A tryptophan lies on one of the strands of our target, a DUF1801 domain-containing protein from a Cyclobacteriaceae bacterium. It shares the site with tyrosines, phenylalanines and a glycine-rich loop.

Here is the target: MRITKASTNAHVQNLKKNSRAIPLPLEETFSNLVGLLEPVQASFEIRVNNPQHYELWTTHIYRTFSQKARYKKGLMFASVIVFSKFVSFYFYPLYLNKELKNQLSDELKPFVGGESCFRFKKPDDIPHSELNRLISDGFAYYSGQGWIEEKS

And here is our starting helical minibinder: MISVKEILEKVEDPKEQLKPMVKDFVKDIAGDILSDDDIEKLADLITKFGQFKLIDKLDDMSREEIRKFVAKILNN

Backbone model:
Amino acid sequence: MRITKASTNAHVQNLKKNSRAIPLPLEETFSNLVGLLEPVQASFEIRVNNPQHYELWTTHIYRTFSQKARYKKGLMFASVIVFSKFVSFYFYPLYLNKELKNQLSDELKPFVGGESCFRFKKPDDIPHSELNRLISDGFAYYSGQGWIEEKS
Amino acid sequence: MISVKEILEKVEDPKEQLKPMVKDFVKDIAGDILSDDDIEKLADLITKFGQFKLIDKLDDMSREEIRKFVAKILNN
Repeated sequence: MRITKASTNAHVQNLKKNSRAIPLPLEETFSNLVGLLEPVQASFEIRVNNPQHYELWTTHIYRTFSQKARYKKGLMFASVIVFSKFVSFYFYPLYLNKELKNQLSDELKPFVGGESCFRFKKPDDIPHSELNRLISDGFAYYSGQGWIEEKS
Repeated sequence: MISVKEILEKVEDPKEQLKPMVKDFVKDIAGDILSDDDIEKLADLITKFGQFKLIDKLDDMSREEIRKFVAKILNN
């Protein structure tokens, strides 16, 4: 027995009437991108968390490290923002470390939207394994710089 | 009491790290019709005041509408 997707879609669209609705492909893309950040999330502060915008930042440890005064309110790690036609995945390690940028996989390159940003329009655009690796490499870079506060 | 300067510094500091992304979006939308100086000023305004919905509005405008809007908002 198979349940049709058409009847489920009608219910979902009725429930979304009260806001400027995010198109379903963009909503799913946003959710998938935020999900890819979950393995590293505990090491960061979530500073923005709503259906259209998610941001991870380093903690406010810079008050105790005077050599980092220019970033006194922390460093961004990632920002995921829903726009009307795409979801932006802004990954700050790419801005700071050109070697990470130079080693981008071929699967990610079509989605580059500038110096440090990817633009995805639907969930199937996301090369999950390659983006997972990039996030892990960016995390290792931040950790190696001493920007991640260790708990243990 | 928190001064206006302190409030602007707090908002400005966290959002300035997004400016490269905003600048790239403005360039993609209107880089062929805006000067580099106008792109920089517009990206700075969007970033400092968190006006990211303005990017969507610009993307929906015609090229003439963008030039007129930017001239007004940047007082050119």

Every structure and effect you will see is computed, not measured. Each trial mutates the template, our best design so far, and is compared with it. Mutated positions are the binder's, and the residues they touch are the target's.

We begin with K to M at position 10, which has no steady contact, and D to A at position 56, which rests against F83 and hydrogen-bonds to S84. Put simply, the pair is predicted to bind less tightly. No reliable pose emerges. Losing the bonds to S84 may matter, but we cannot separate the mutations.

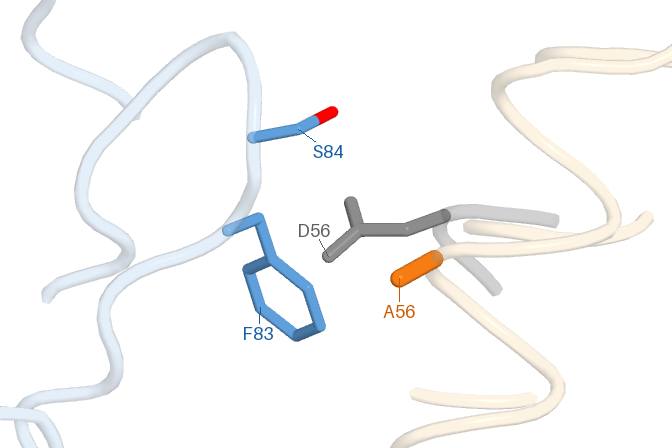
D to A at position 56, overlaid on the earlier pose near F83 and S84, with the old side chain gray, the new orange and target residues blue. Here and below, any dashes link polar atoms that lie close in one sampled model; the discussion ignores those that don't recur across predictions.

Next come D to V at position 24, which hydrogen-bonds to the E115 backbone, and D to T at position 59, which forms a salt bridge with K85. If you make both, predicted binding goes down. The model cannot place this binder confidently, and either lost carboxylate could be responsible.

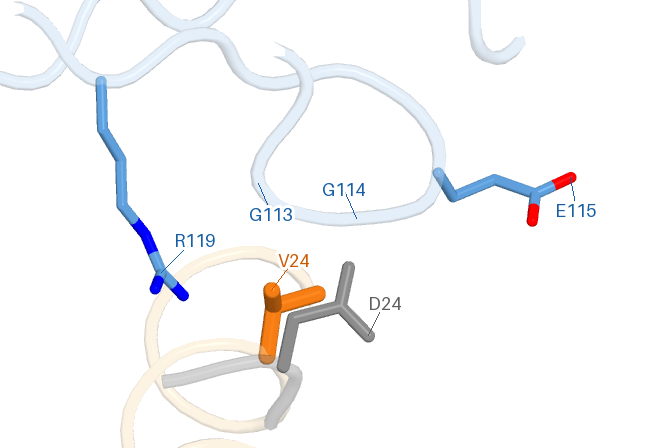
D to V at position 24, overlaid on the earlier pose near G114, E115 and R119.

Now take D to S at position 13, which grazes K73, and P to F at position 20, which leans on Y95. These mutations strengthen modelled binding, and become the template. The pose shifts, S13 makes no steady contact, and F20 stays against Y95. Removing a helical proline may help, though neither mutation is isolated.

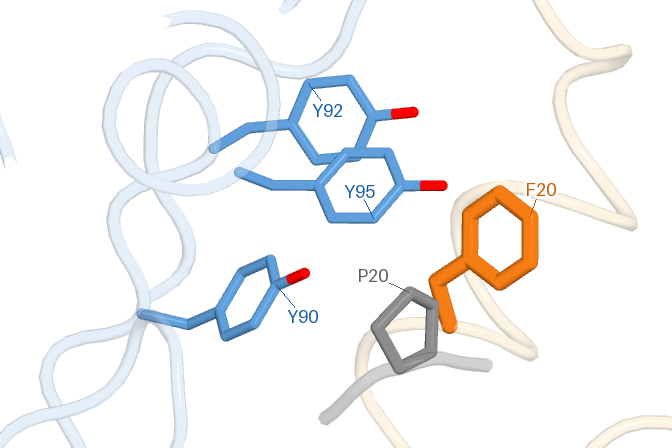
P to F at position 20, with Y90, Y92 and Y95.

Consider D to A at position 24 alone. In this template the aspartate hydrogen-bonds to the backbone of E115, S116 and C117. The variant, as modelled, seems a far weaker binder. Its placement is uncertain. A carboxylate suits a loop's backbone amides, so the aspartate probably serves as an anchor that alanine cannot supply.

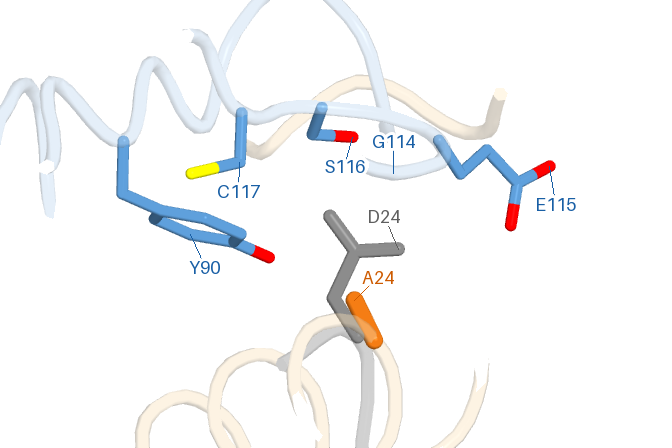
D to A at position 24, overlaid on the earlier pose near Y90, E115, S116 and C117.

The next trial pairs G to A at position 50, a loop residue without steady contact, with I to V at position 55, which touches F83. In short, the binder is expected to hold far less tightly. There is no trustworthy pose; a strained loop or reduced packing could explain it.

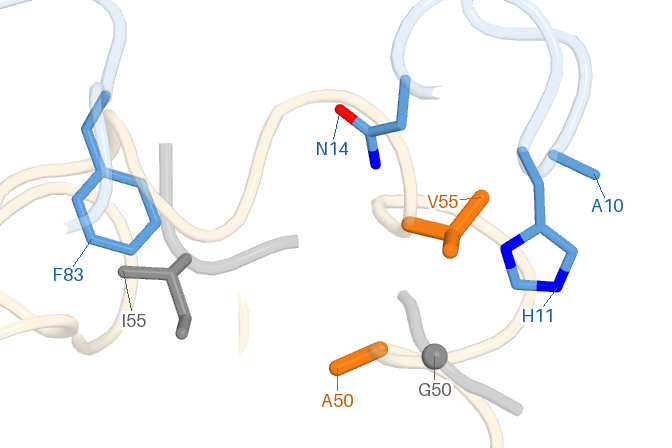
I to V at position 55 and G to A at position 50, overlaid on the earlier pose near H11, N14 and F83.

Now we combine F to L at position 20, beside Y95, D to K at position 24, on the E115 loop, and D to Q at position 56, bonded to S84. Make these, and predicted binding drops sharply. No dependable complex forms. I suspect the lysine, which cannot accept backbone hydrogen bonds, but the others may contribute.

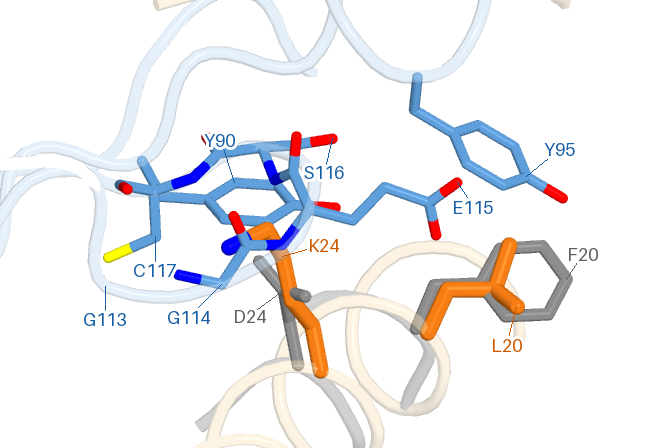
D to K at position 24 and F to L at position 20, overlaid on the earlier pose near Y95, E115 and S116.

We turn to D to L at position 59, where the aspartate now pairs with R119. This mutation strengthens computed binding, and we carry it forward. Leucine settles against F83 and F86, and its backbone hydrogen-bonds to K85. Covering those rings apparently outweighs the salt bridge.

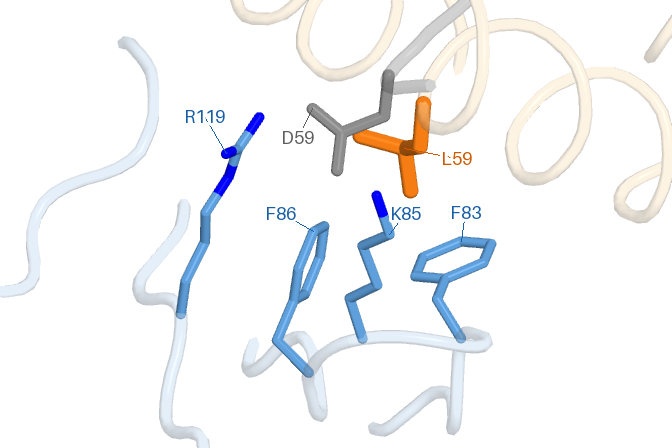
D to L at position 59, with F83, K85, F86 and R119.

Next are E to Y at position 12, salt-bridged to K72, I to T at position 33, without steady contact, and D to N at position 56, bonded to S84. The modelled variant looks like a stronger binder, and becomes the template. In a shifted pose, Y12 brushes Y92 and Y95, T33 stays clear, and N56 keeps the bond to the S84 backbone. These contacts do not explain the gain.

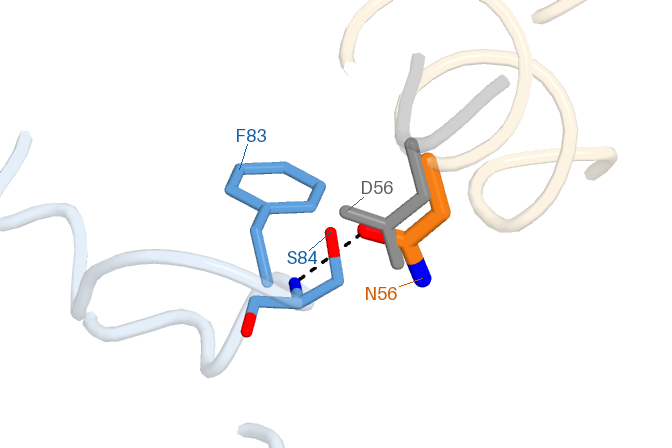
D to N at position 56, with F83 and S84.

Try Q to I at position 51, a loop residue with no steady partner. Put simply, the binder is predicted to stick much as before, so the template stands. Isoleucine reaches F83, but other binder residues already cover that ring, perhaps leaving little to gain.

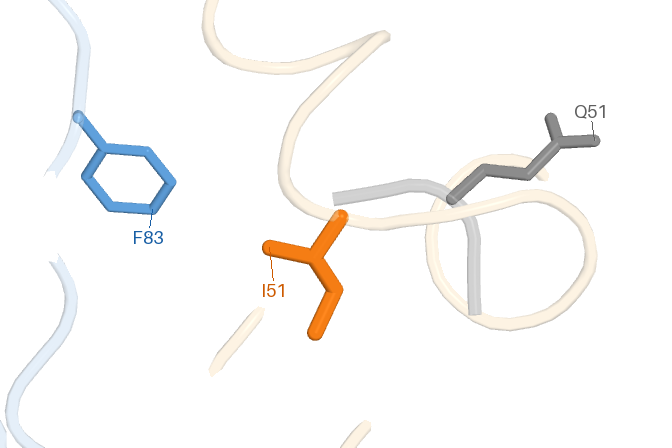
Q to I at position 51, with F83.

Then come P to V at position 14, against W57 and K73, and D to N at position 24, bonded to the E115 and S116 backbone. If you make both, expected binding falls steeply. The pose is unresolved. Neutral asparagine may grip the loop less well, although losing proline could also hurt.

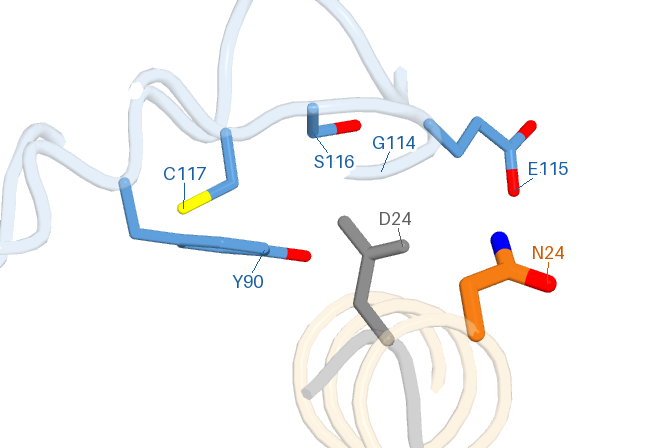
D to N at position 24, overlaid on the earlier pose near Y90, E115 and S116.

Take F to V at position 20, where the ring meets Y95. This leaves predicted binding about as it is, and we keep phenylalanine. Valine touches both Y92 and Y95, suggesting that an aromatic ring is optional here.

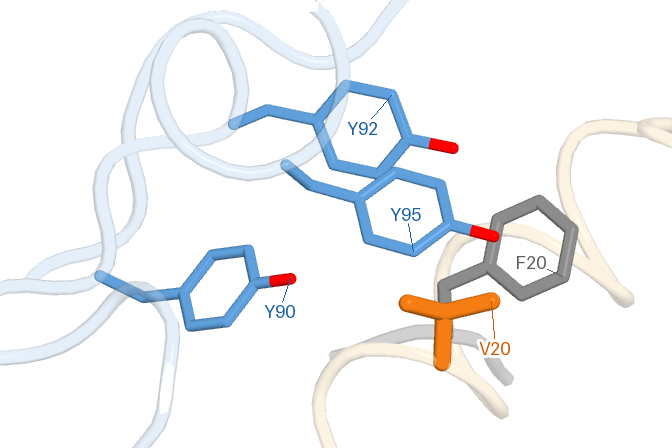
F to V at position 20, with Y90, Y92 and Y95.

Now consider L to K at position 18, which nestles against W57 and M76. In the model, this variant appears a far weaker binder. Lysine keeps W57 and forms a salt bridge with E55, but the pose shifts, and the binder's M21 and F25 lose I81. That rearrangement may cost more than the bridge provides.

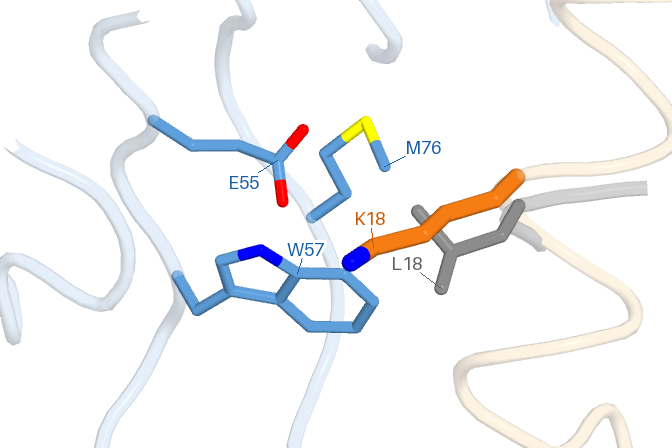
L to K at position 18, with E55, W57 and M76.

This trial combines V to I at position 11, touching I61 and Y62, L to Y at position 18, on W57 and M76, and N to R at position 56, bonded to S84. Simply put, predicted binding is much looser. Y18 hydrogen-bonds to E55, I11 loses its contacts, and R56 bonds to the V82 backbone instead. The pose shifts and the binder's polar links to K85 vanish, possibly because of the added bulk.

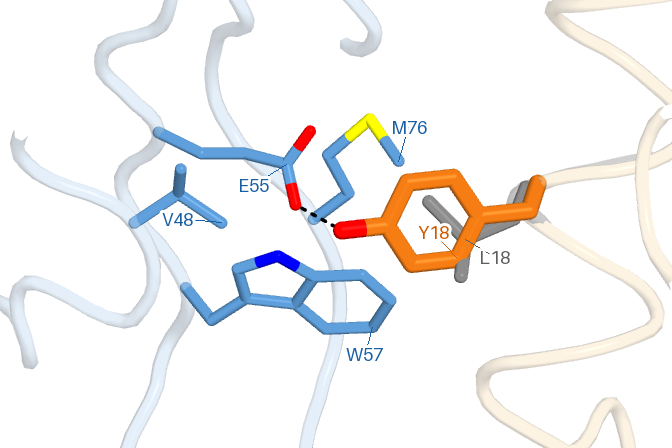
L to Y at position 18, with V48, E55, W57 and M76.

Next is F to I at position 25, whose ring lies among I81, F83, S88 and C117. Make this mutation, and computed binding stays roughly put, as does the template. The pose shifts and isoleucine retains only F83, so the other contacts seem dispensable.

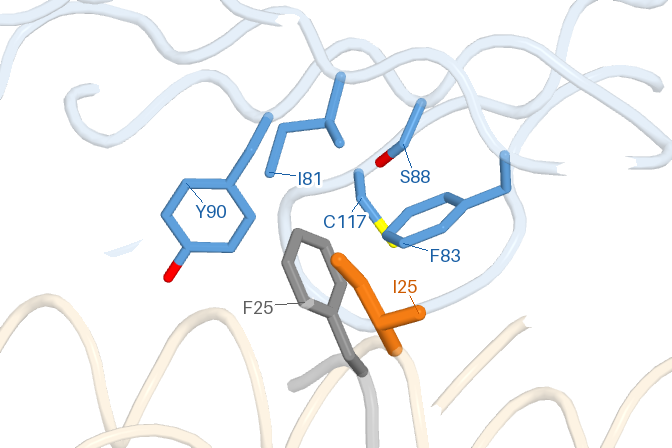
F to I at position 25, with I81, F83, S88 and C117.

Now take L to R at position 8, without steady contact, L to K at position 18, on W57 and M76, and F to I at position 25, around I81 and F83. Together they strengthen predicted binding, giving a new template. R8 stays clear, K18 bridges to E55, and I25 touches F83. Alone, the lysine hurt and the isoleucine was neutral. Perhaps the smaller residue at 25 accommodates the lysine's preferred pose, but R8 may also contribute.

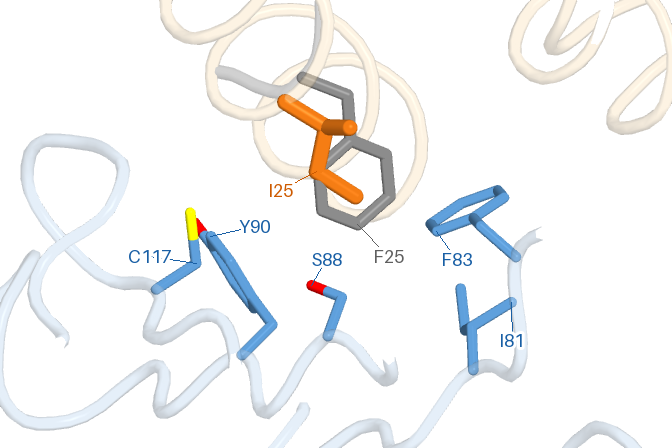
F to I at position 25 in the combined variant, with I81, F83, S88 and C117.

We trim that residue with I to V at position 25, against F83. The modelled variant seems a far weaker binder, so isoleucine stays. Valine still touches F83, though the pose shifts. It may be too short to fill the space; the contacts alone do not tell us.

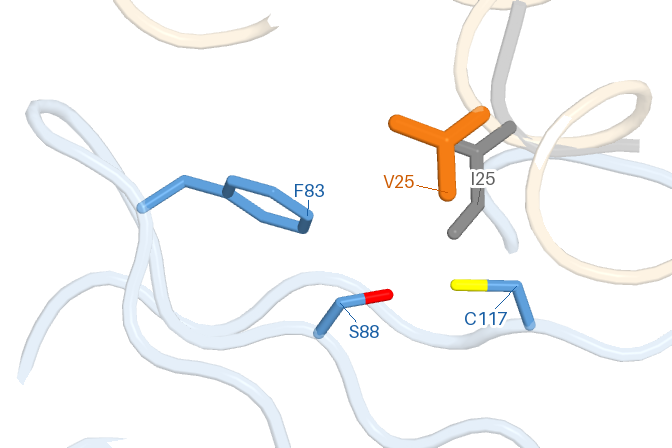
I to V at position 25, with F83, S88 and C117.

Our best design, then, is the template carrying R8, Y12, S13, K18, F20, I25, T33, N56 and L59. Its modelled interface is confident, and its predicted binding far exceeds that of the start.

Here is its sequence: MISVKEIREKVYSPKEQKKFMVKDIVKDIAGDTLSDDDIEKLADLITKFGQFKLINKLLDMSREEIRKFVAKILNN

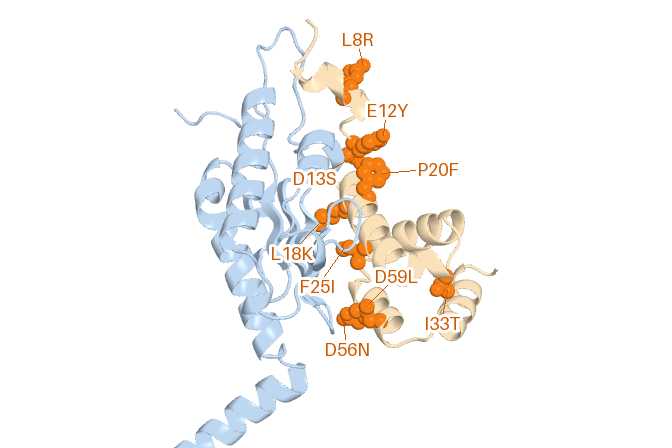
The final complex, with the target pale blue, the binder pale orange and side chains that differ from the start as orange spheres.

So what does this target want? The predictions favor aspartate at binder position 24, facing the backbone of the target's E115 and S116; every variant replacing it fared worse. For the target's F83 and F86, they favor hydrophobic cover: leucine at 59, and isoleucine or phenylalanine at 25, with valine best avoided. Position 20 takes phenylalanine or valine against the target's Y95, and position 56 suits asparagine or aspartate bonded to its S84.

Around the target's W57 and M76, the best model retains the binder's P14, Q17 and M21, none tested alone. Lysine at 18 reaches the target's E55, but is favored only alongside R8 and I25. So avoid judging a mutation by its new contacts alone: here, the same salt bridge appears in both a predicted loss and a predicted gain.